User: The target is a restriction endonuclease domain-containing protein from Saprospirales, possibly just one domain of it: MIAEIEMGHLATIRHQRAIKNIVFGLERLFQNGQIQLEPLPETDIDPGNSESKCPDVILQDNQKSTVPVIIEIATNRGAKTDFSKMRRLIDDTEYGIVEGFVLNFETGAWLKYSKELGIVEENPAWSDVLGLNLSEFIS
The starting design is an antibody Fv: VH: EVKLQESGPSLVKPSQTLSLTCSVTGDSVKKRSWSWIRQFPGNRLEYMGFVNYNGNTRYNPSLKSRISITRDTSKNQYYLDLNSVTTEDTAVYYCANGQDYYWGQGTTVTVSS VL: DIELTQSPATLSVTPGNSVSISCRASQSLGFGGGLNFLFWYQQKSHESPRLLIKYASKSVSGIPSRFSGSGSGTDFTLSINSVETEDLAVYFCQQELNPPFTFGGGTKLEIK

This is the structural model for those sequences.
Amino acid sequence: MIAEIEMGHLATIRHQRAIKNIVFGLERLFQNGQIQLEPLPETDIDPGNSESKCPDVILQDNQKSTVPVIIEIATNRGAKTDFSKMRRLIDDTEYGIVEGFVLNFETGAWLKYSKELGIVEENPAWSDVLGLNLSEFIS
Amino acid sequence: EVKLQESGPSLVKPSQTLSLTCSVTGDSVKKRSWSWIRQFPGNRLEYMGFVNYNGNTRYNPSLKSRISITRDTSKNQYYLDLNSVTTEDTAVYYCANGQDYYWGQGTTVTVSS
Amino acid sequence: DIELTQSPATLSVTPGNSVSISCRASQSLGFGGGLNFLFWYQQKSHESPRLLIKYASKSVSGIPSRFSGSGSGTDFTLSINSVETEDLAVYFCQQELNPPFTFGGGTKLEIK
């Protein structure tokens, strides 16, 4: 019981720490004008929809009111499922999402889907929209 | 392989505009952020500014209105213009990719009458 | 502007020994999440600078593992374990927390 509670708590902390580190790293770049999209944690991209669409991190285009990039943080068990849901979100909706990423926080592996290119296997932490490698923010 | 190559005059007279070109191969100027950095005699490095993938710029305030960084995505090149140069602008000028930290070989520019 | 002060200005070392180079910032380079916006470069004679370490301590692909970085806040260190003769160079720190992204004055490493 106690060991199981502690392991679940540590996984929650690791998940939240990944979100924090990505958001803070990107926020500094945003403030300096090195990127034009605002990083936001855990934001509902379709308020008023009964099925919440709340990616772990979004990159908001404040001028166009679109969400060009989304990032999900997943367990090893959940990563493929989250990636499949993300691909459908990108292809089947009009939120303006161009790139999606899933970080497996247990293995450090990345999955990338591009609306234009489909599944991207080479350098899957590289964002063409942002012009940077997202893995640099993970410790 | 990403390569950056600086080109332009090696000698510029005081009060003129220093104009340099960075030619990029192996990557797209449109997709990345690109910088100009210079190195004075005595090894001191100065970050001059960048142009990002949307064409927006950020400049070192010490260079104020003297500096302009532009790009031509059809030629895969970006440029430095530095107005009203003095002998204190004598340096090796580097172009660089800000995200991958690749640098060109540098070009020496001497400002002298 | 954030000032970076490197020390020492010159180091002389016998191959196989280890060295440390200090970079001190005029204000903290940390931001929110513990990420420090400090970078280390190596510049050999007649070459352009080469990135060694990013974000104070993160490794760069293709750089020998004998190069490592540490520190946080205002105090940072580049360590070179078991120096080799090809490590003869000038070493610079750079901050990317606030524009303009200033450099330290450099540290010249000489091989005995």
Where do the two meet?

Expert: The site includes helical target residues such as Phe24, Arg28, Asn32, Glu136 and Phe137, a loop running from Gly33 to Leu37, and another around Trp126 and Asp128. Numbering runs sequentially along each chain, with no antibody scheme applied. Every structure and binding change here is a computed prediction, not an observation.

User: Is phenylalanine in place of light-chain Gly32 deleterious to binding of the target?

Expert: Yes, it is predicted to be strongly deleterious. Gly32, in CDR-L1, only grazes the target's Phe24, and the mutant cannot be placed on the target with confidence. A ring might seem a natural partner for Phe24, but this glycine-rich loop may need a backbone shape that glycine adopts most easily.

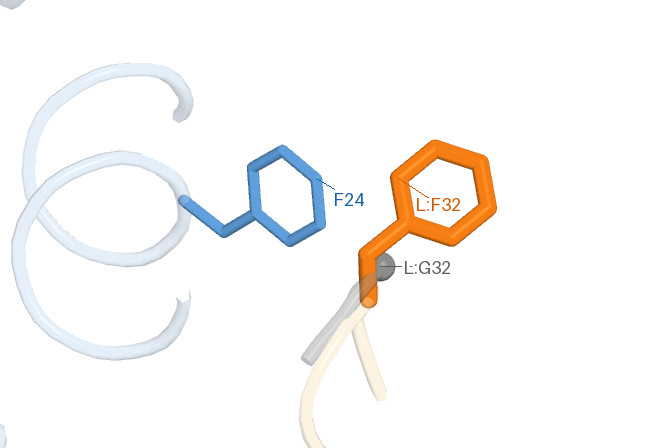
Phenylalanine in place of light-chain Gly32 beside the target's Phe24, with the old side chain gray, the new one orange and target residues blue. Here and below, any dashes link polar atoms that lie close in one sampled model; a bond that most other predictions lack is treated as absent in the text.

User: What happens to binding with tyrosine in place of heavy-chain Phe50?

Expert: It likely drops sharply. Phe50, in CDR-H2, rests against the target's Gly33 and Gln34, whereas the mutant has no reliable bound arrangement. Only a hydroxyl is added, so the fit may be too close for an extra polar atom.

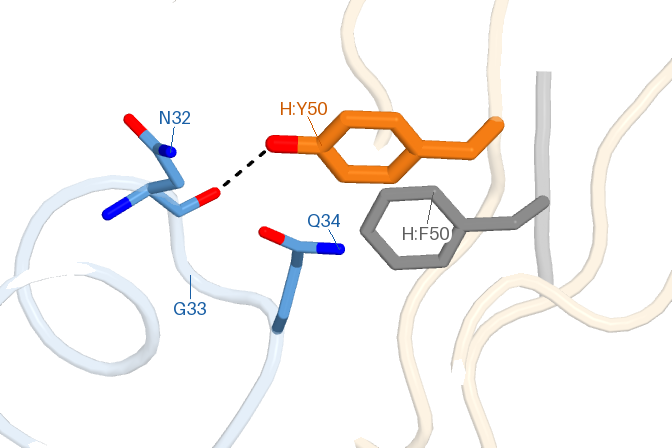
Tyrosine in place of heavy-chain Phe50, with the target's Asn32, Gly33 and Gln34.

User: Verdict on isoleucine in place of light-chain Phe101?

Expert: Highly detrimental, by prediction. This CDR-L3 ring lies against the target's Gln34, and with isoleucine the complex becomes uncertain. Isoleucine is still hydrophobic, which suggests that the ring's size and flat shape matter.

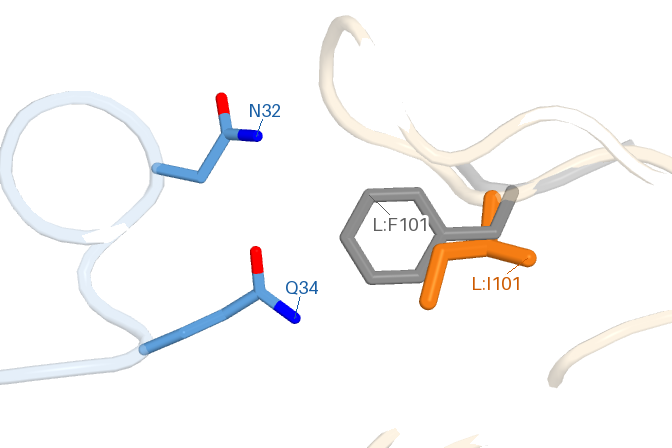
Isoleucine in place of light-chain Phe101, overlaid on the earlier design's pose, with the target's Asn32 and Gln34.

User: Classify the effect of asparagine in place of heavy-chain Arg32 as increased, decreased or unchanged binding.

Expert: Greatly decreased, in the prediction. Arg32, in CDR-H1, only brushes the target's Trp126 and Asp128, yet the mutant finds no convincing fit. Such faint contacts do not explain so large a loss.

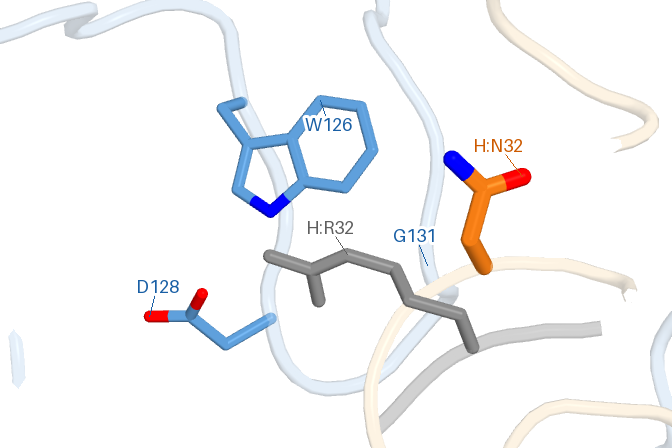
Asparagine in place of heavy-chain Arg32, with the target's Trp126, Asp128 and Gly131.

User: Tell me whether the mutant with tryptophan in place of light-chain Asn98 gains or loses affinity.

Expert: It is expected to lose a great deal. Asn98, in CDR-L3, hydrogen-bonds to the target's Arg28, and the mutant's placement is unresolved. Tryptophan cannot accept a hydrogen bond as the amide does, and its bulk may crowd neighboring light-chain Leu97, which also holds Arg28.

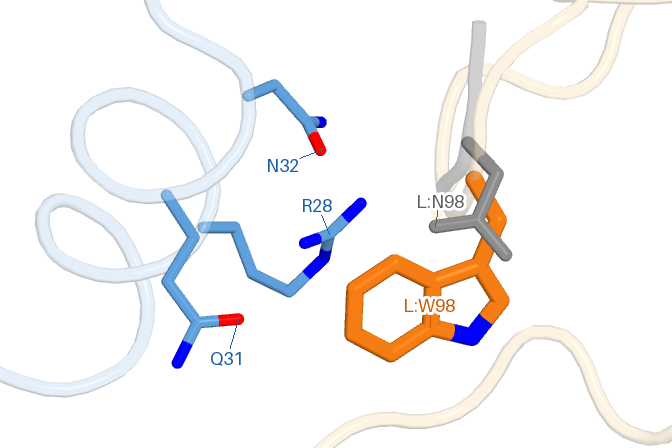
Tryptophan in place of light-chain Asn98, with the target's Arg28, Gln31 and Asn32.

User: Can the mutant with proline in place of light-chain Gly32 out-bind the working design?

Expert: No, it is predicted to fall far short. No dependable complex emerges to replace glycine's slight touch on the target's Phe24. Proline restricts the backbone and phenylalanine adds bulk, so both results fit a loop that needs a small, flexible residue here.

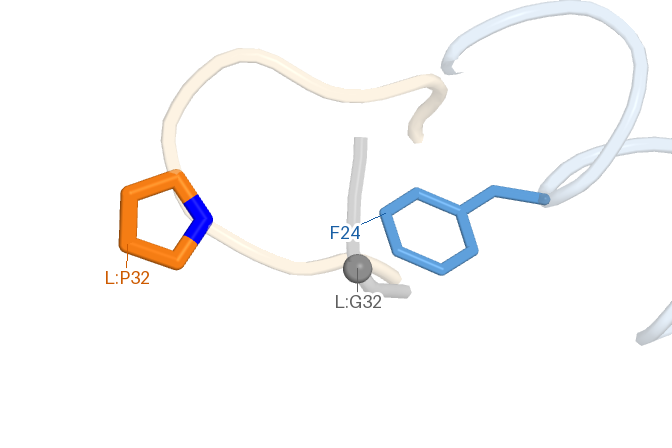
Proline in place of light-chain Gly32, overlaid on the earlier design's pose, with the target's Phe24.

User: Is arginine in place of light-chain Lys58 deleterious to binding?

Expert: Yes, it is modelled as deleterious. Lys58, in CDR-L2, lies along the target's Glu136, while the mutant's position on the target is in doubt. The positive charge is retained, so arginine's broader tip may suit this spot less well than lysine's compact one.

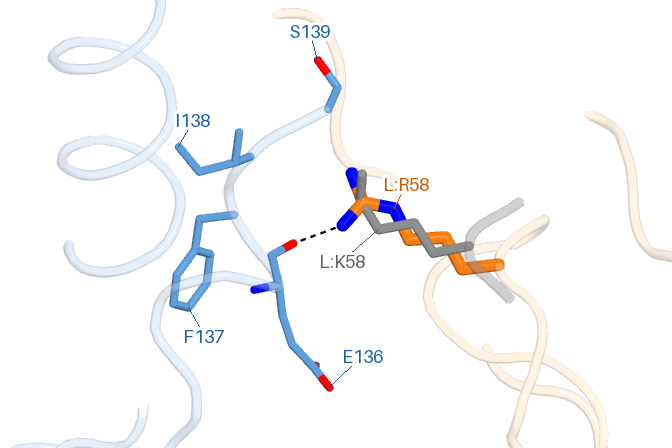
Arginine in place of light-chain Lys58, with the target's Glu136, Phe137, Ile138 and Ser139.

User: What happens to binding with isoleucine in place of heavy-chain Arg32?

Expert: It likely stays about the same. Arginine's faint contacts with the target's Trp126 and Asp128 give way to isoleucine packing against the target's Gly131. Positive charge therefore seems dispensable here. Both residues offer more nonpolar surface than asparagine, which may be why they fare better. The working design keeps arginine.

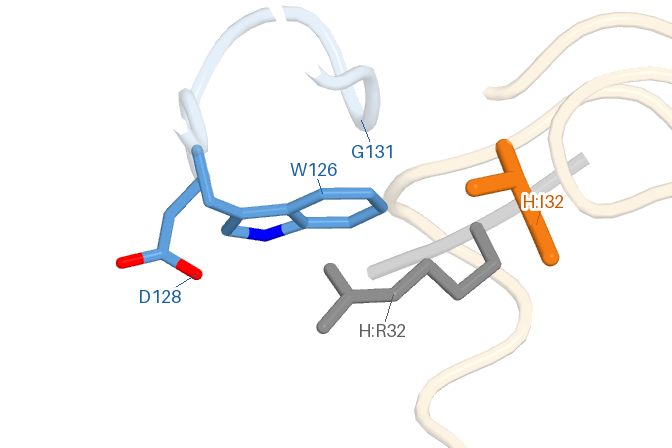
Isoleucine in place of heavy-chain Arg32, with the target's Trp126, Asp128 and Gly131.

User: Verdict on leucine in place of light-chain Lys58?

Expert: Severely detrimental, as computed. Lysine's contact with the target's Glu136 has no clear successor, since the mutant settles into no trustworthy arrangement. Leucine fares worse than arginine does, suggesting that charge helps beside this acidic residue and that lysine's slender shape helps too.

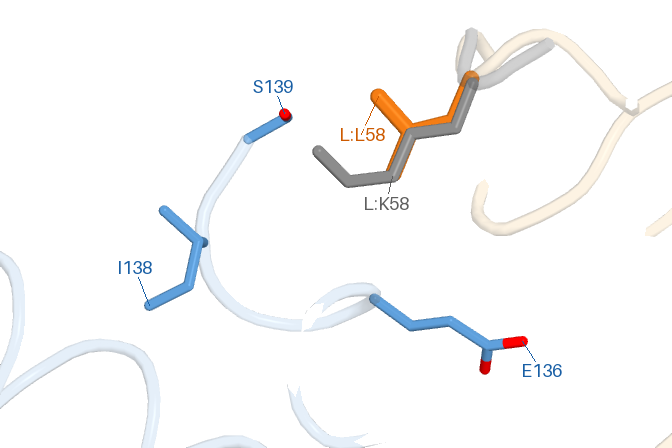
Leucine in place of light-chain Lys58, with the target's Glu136, Ile138 and Ser139.

User: Classify the effect on binding of tyrosine in place of light-chain Phe31.

Expert: Increased, according to the prediction. Both rings pack against the target's Phe24 and Arg28 from CDR-L1, an aromatic face being a good partner for another ring and for arginine's flat, charged end. The hydroxyl may suit the polar surroundings, but no new hydrogen bond appears, so the contacts leave the gain unexplained. The working design now carries Tyr31.

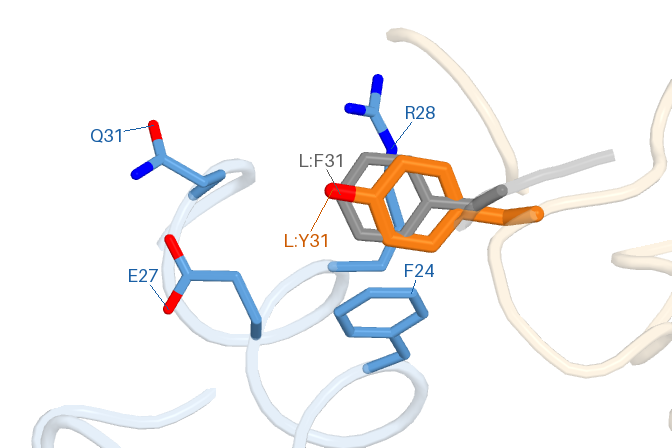
Tyrosine in place of light-chain Phe31, with the target's Phe24, Glu27, Arg28 and Gln31.

User: Tell me whether leucine in place of heavy-chain Phe50 gains or loses affinity.

Expert: It loses heavily in predicted affinity. In the working design, Phe50 covers the target's Gly33, and the leucine mutant has no credible docked arrangement. Glycine leaves its backbone open to a flat ring. Taken with the tyrosine result, this suggests a snug spot that needs a ring but will not take a hydroxyl.

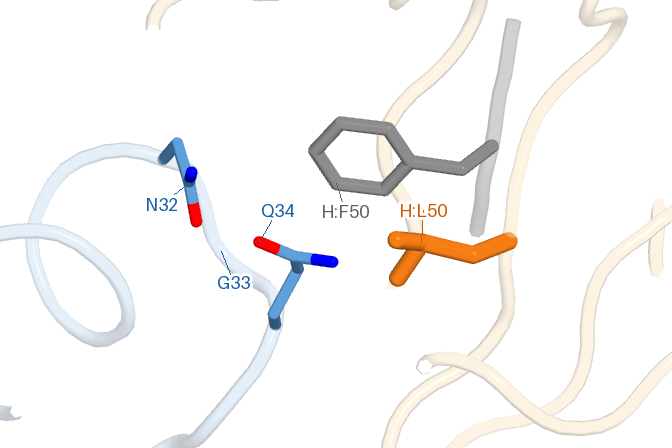
Leucine in place of heavy-chain Phe50, with the target's Asn32, Gly33 and Gln34.

User: Can the mutant with leucine in place of heavy-chain Gln99 out-bind the working design?

Expert: Yes, by a wide predicted margin. In the working design, this CDR-H3 glutamine only skims the target's Leu29, Gln34, Ile35 and Gly131, whereas leucine packs against Leu29 and Gln34. A nonpolar side chain probably suits this partly hydrophobic patch better than an amide that must shed water to enter it.

Elsewhere, heavy-chain Lys31 gains a salt bridge with the target's Asp128, and heavy-chain Asn54 a hydrogen bond to the target's Gln36, as though the whole chain seats better. Leu99 joins light-chain Tyr31 in the working design.

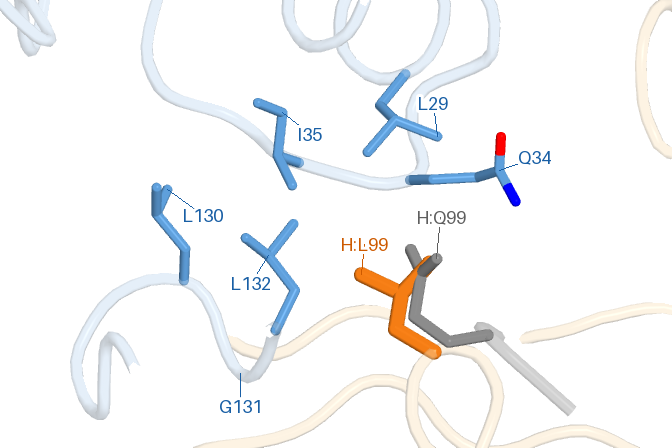
Leucine in place of heavy-chain Gln99, with the target's Leu29, Gln34, Ile35, Leu130, Gly131 and Leu132.

User: Is asparagine in place of light-chain Phe101 deleterious to binding?

Expert: Yes, a large loss is expected. The ring packs against the target's Gln34, but asparagine keeps no stable hold on the target. Heavy-chain Phe50 also loses Gln34, and heavy-chain Lys31 and Arg32 lose the salt bridges to the target's Asp128 that both make in the working design. Phe101 sits where the two antibody chains typically meet, so this result and the isoleucine one suggest that the ring also helps position the heavy chain.

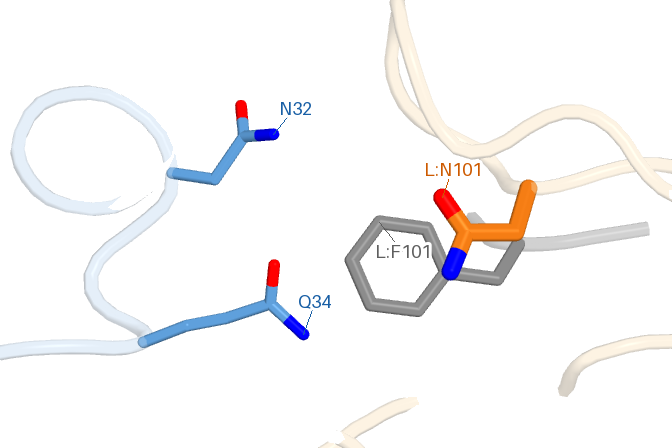
Asparagine in place of light-chain Phe101, with the target's Asn32 and Gln34.

User: What happens to binding with aspartate in place of heavy-chain Tyr101?

Expert: It likely goes down. Neither residue makes lasting contact with the target from this CDR-H3 position. Even so, heavy-chain Lys31 and Arg32 lose their salt bridges to the target's Asp128, and heavy-chain Asn52 loses its hydrogen bond to the backbone of the target's Gln34. The effect appears indirect: tyrosine may brace the loop, or a second negative charge beside heavy-chain Asp100 may unsettle it.

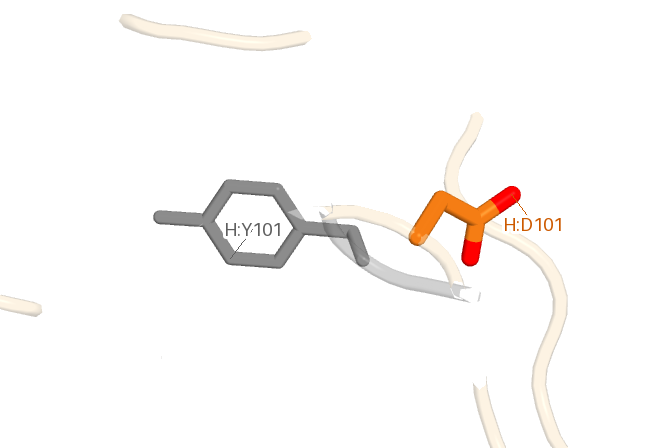
Aspartate in place of heavy-chain Tyr101, with no target residue near enough to be drawn.

User: Which design comes out best overall?

Expert: The one with tyrosine in place of light-chain Phe31 and leucine in place of heavy-chain Gln99. It is predicted to bind far better than the start, with moderate confidence in its interface.
Its sequence is: VH: EVKLQESGPSLVKPSQTLSLTCSVTGDSVKKRSWSWIRQFPGNRLEYMGFVNYNGNTRYNPSLKSRISITRDTSKNQYYLDLNSVTTEDTAVYYCANGLDYYWGQGTTVTVSS VL: DIELTQSPATLSVTPGNSVSISCRASQSLGYGGGLNFLFWYQQKSHESPRLLIKYASKSVSGIPSRFSGSGSGTDFTLSINSVETEDLAVYFCQQELNPPFTFGGGTKLEIK

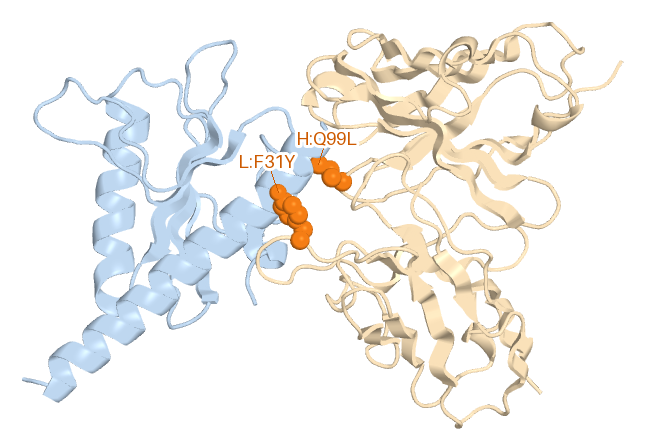
The whole final complex, with the target pale blue, the binder pale orange and the side chains that differ from the start as orange spheres.

User: What does this target want from a binder?

Expert: The predictions favor close packing around the target's Leu29, Gly33 and Gln34, supplied by leucine at heavy-chain 99 and phenylalanine at both heavy-chain 50 and light-chain 101. At the target's Phe24 and Arg28, they favor tyrosine at light-chain 31, with a small hydrogen-bonding asparagine at light-chain 98.

Polar contacts surround this core. Heavy-chain Lys31 and Arg32 pair with the target's Asp128, though isoleucine is tolerated at 32 in the starting design. Light-chain Lys54 pairs with the target's Glu136, and nearby light-chain Lys58 reaches the backbone of the target's Ile138. Heavy-chain Asn52, Tyr53, Asn54 and Asn56 hydrogen-bond along the target's Gly33 to Gln36, although no edit tests them.

The predictions argue against swapping either core phenylalanine, adding bulk at light-chain 98, putting asparagine at heavy-chain 32, or trading light-chain Lys58 for arginine or leucine. They also favor leaving light-chain Gly32 and heavy-chain Tyr101 alone, since these make little or no contact with the target but may shape the loops that do.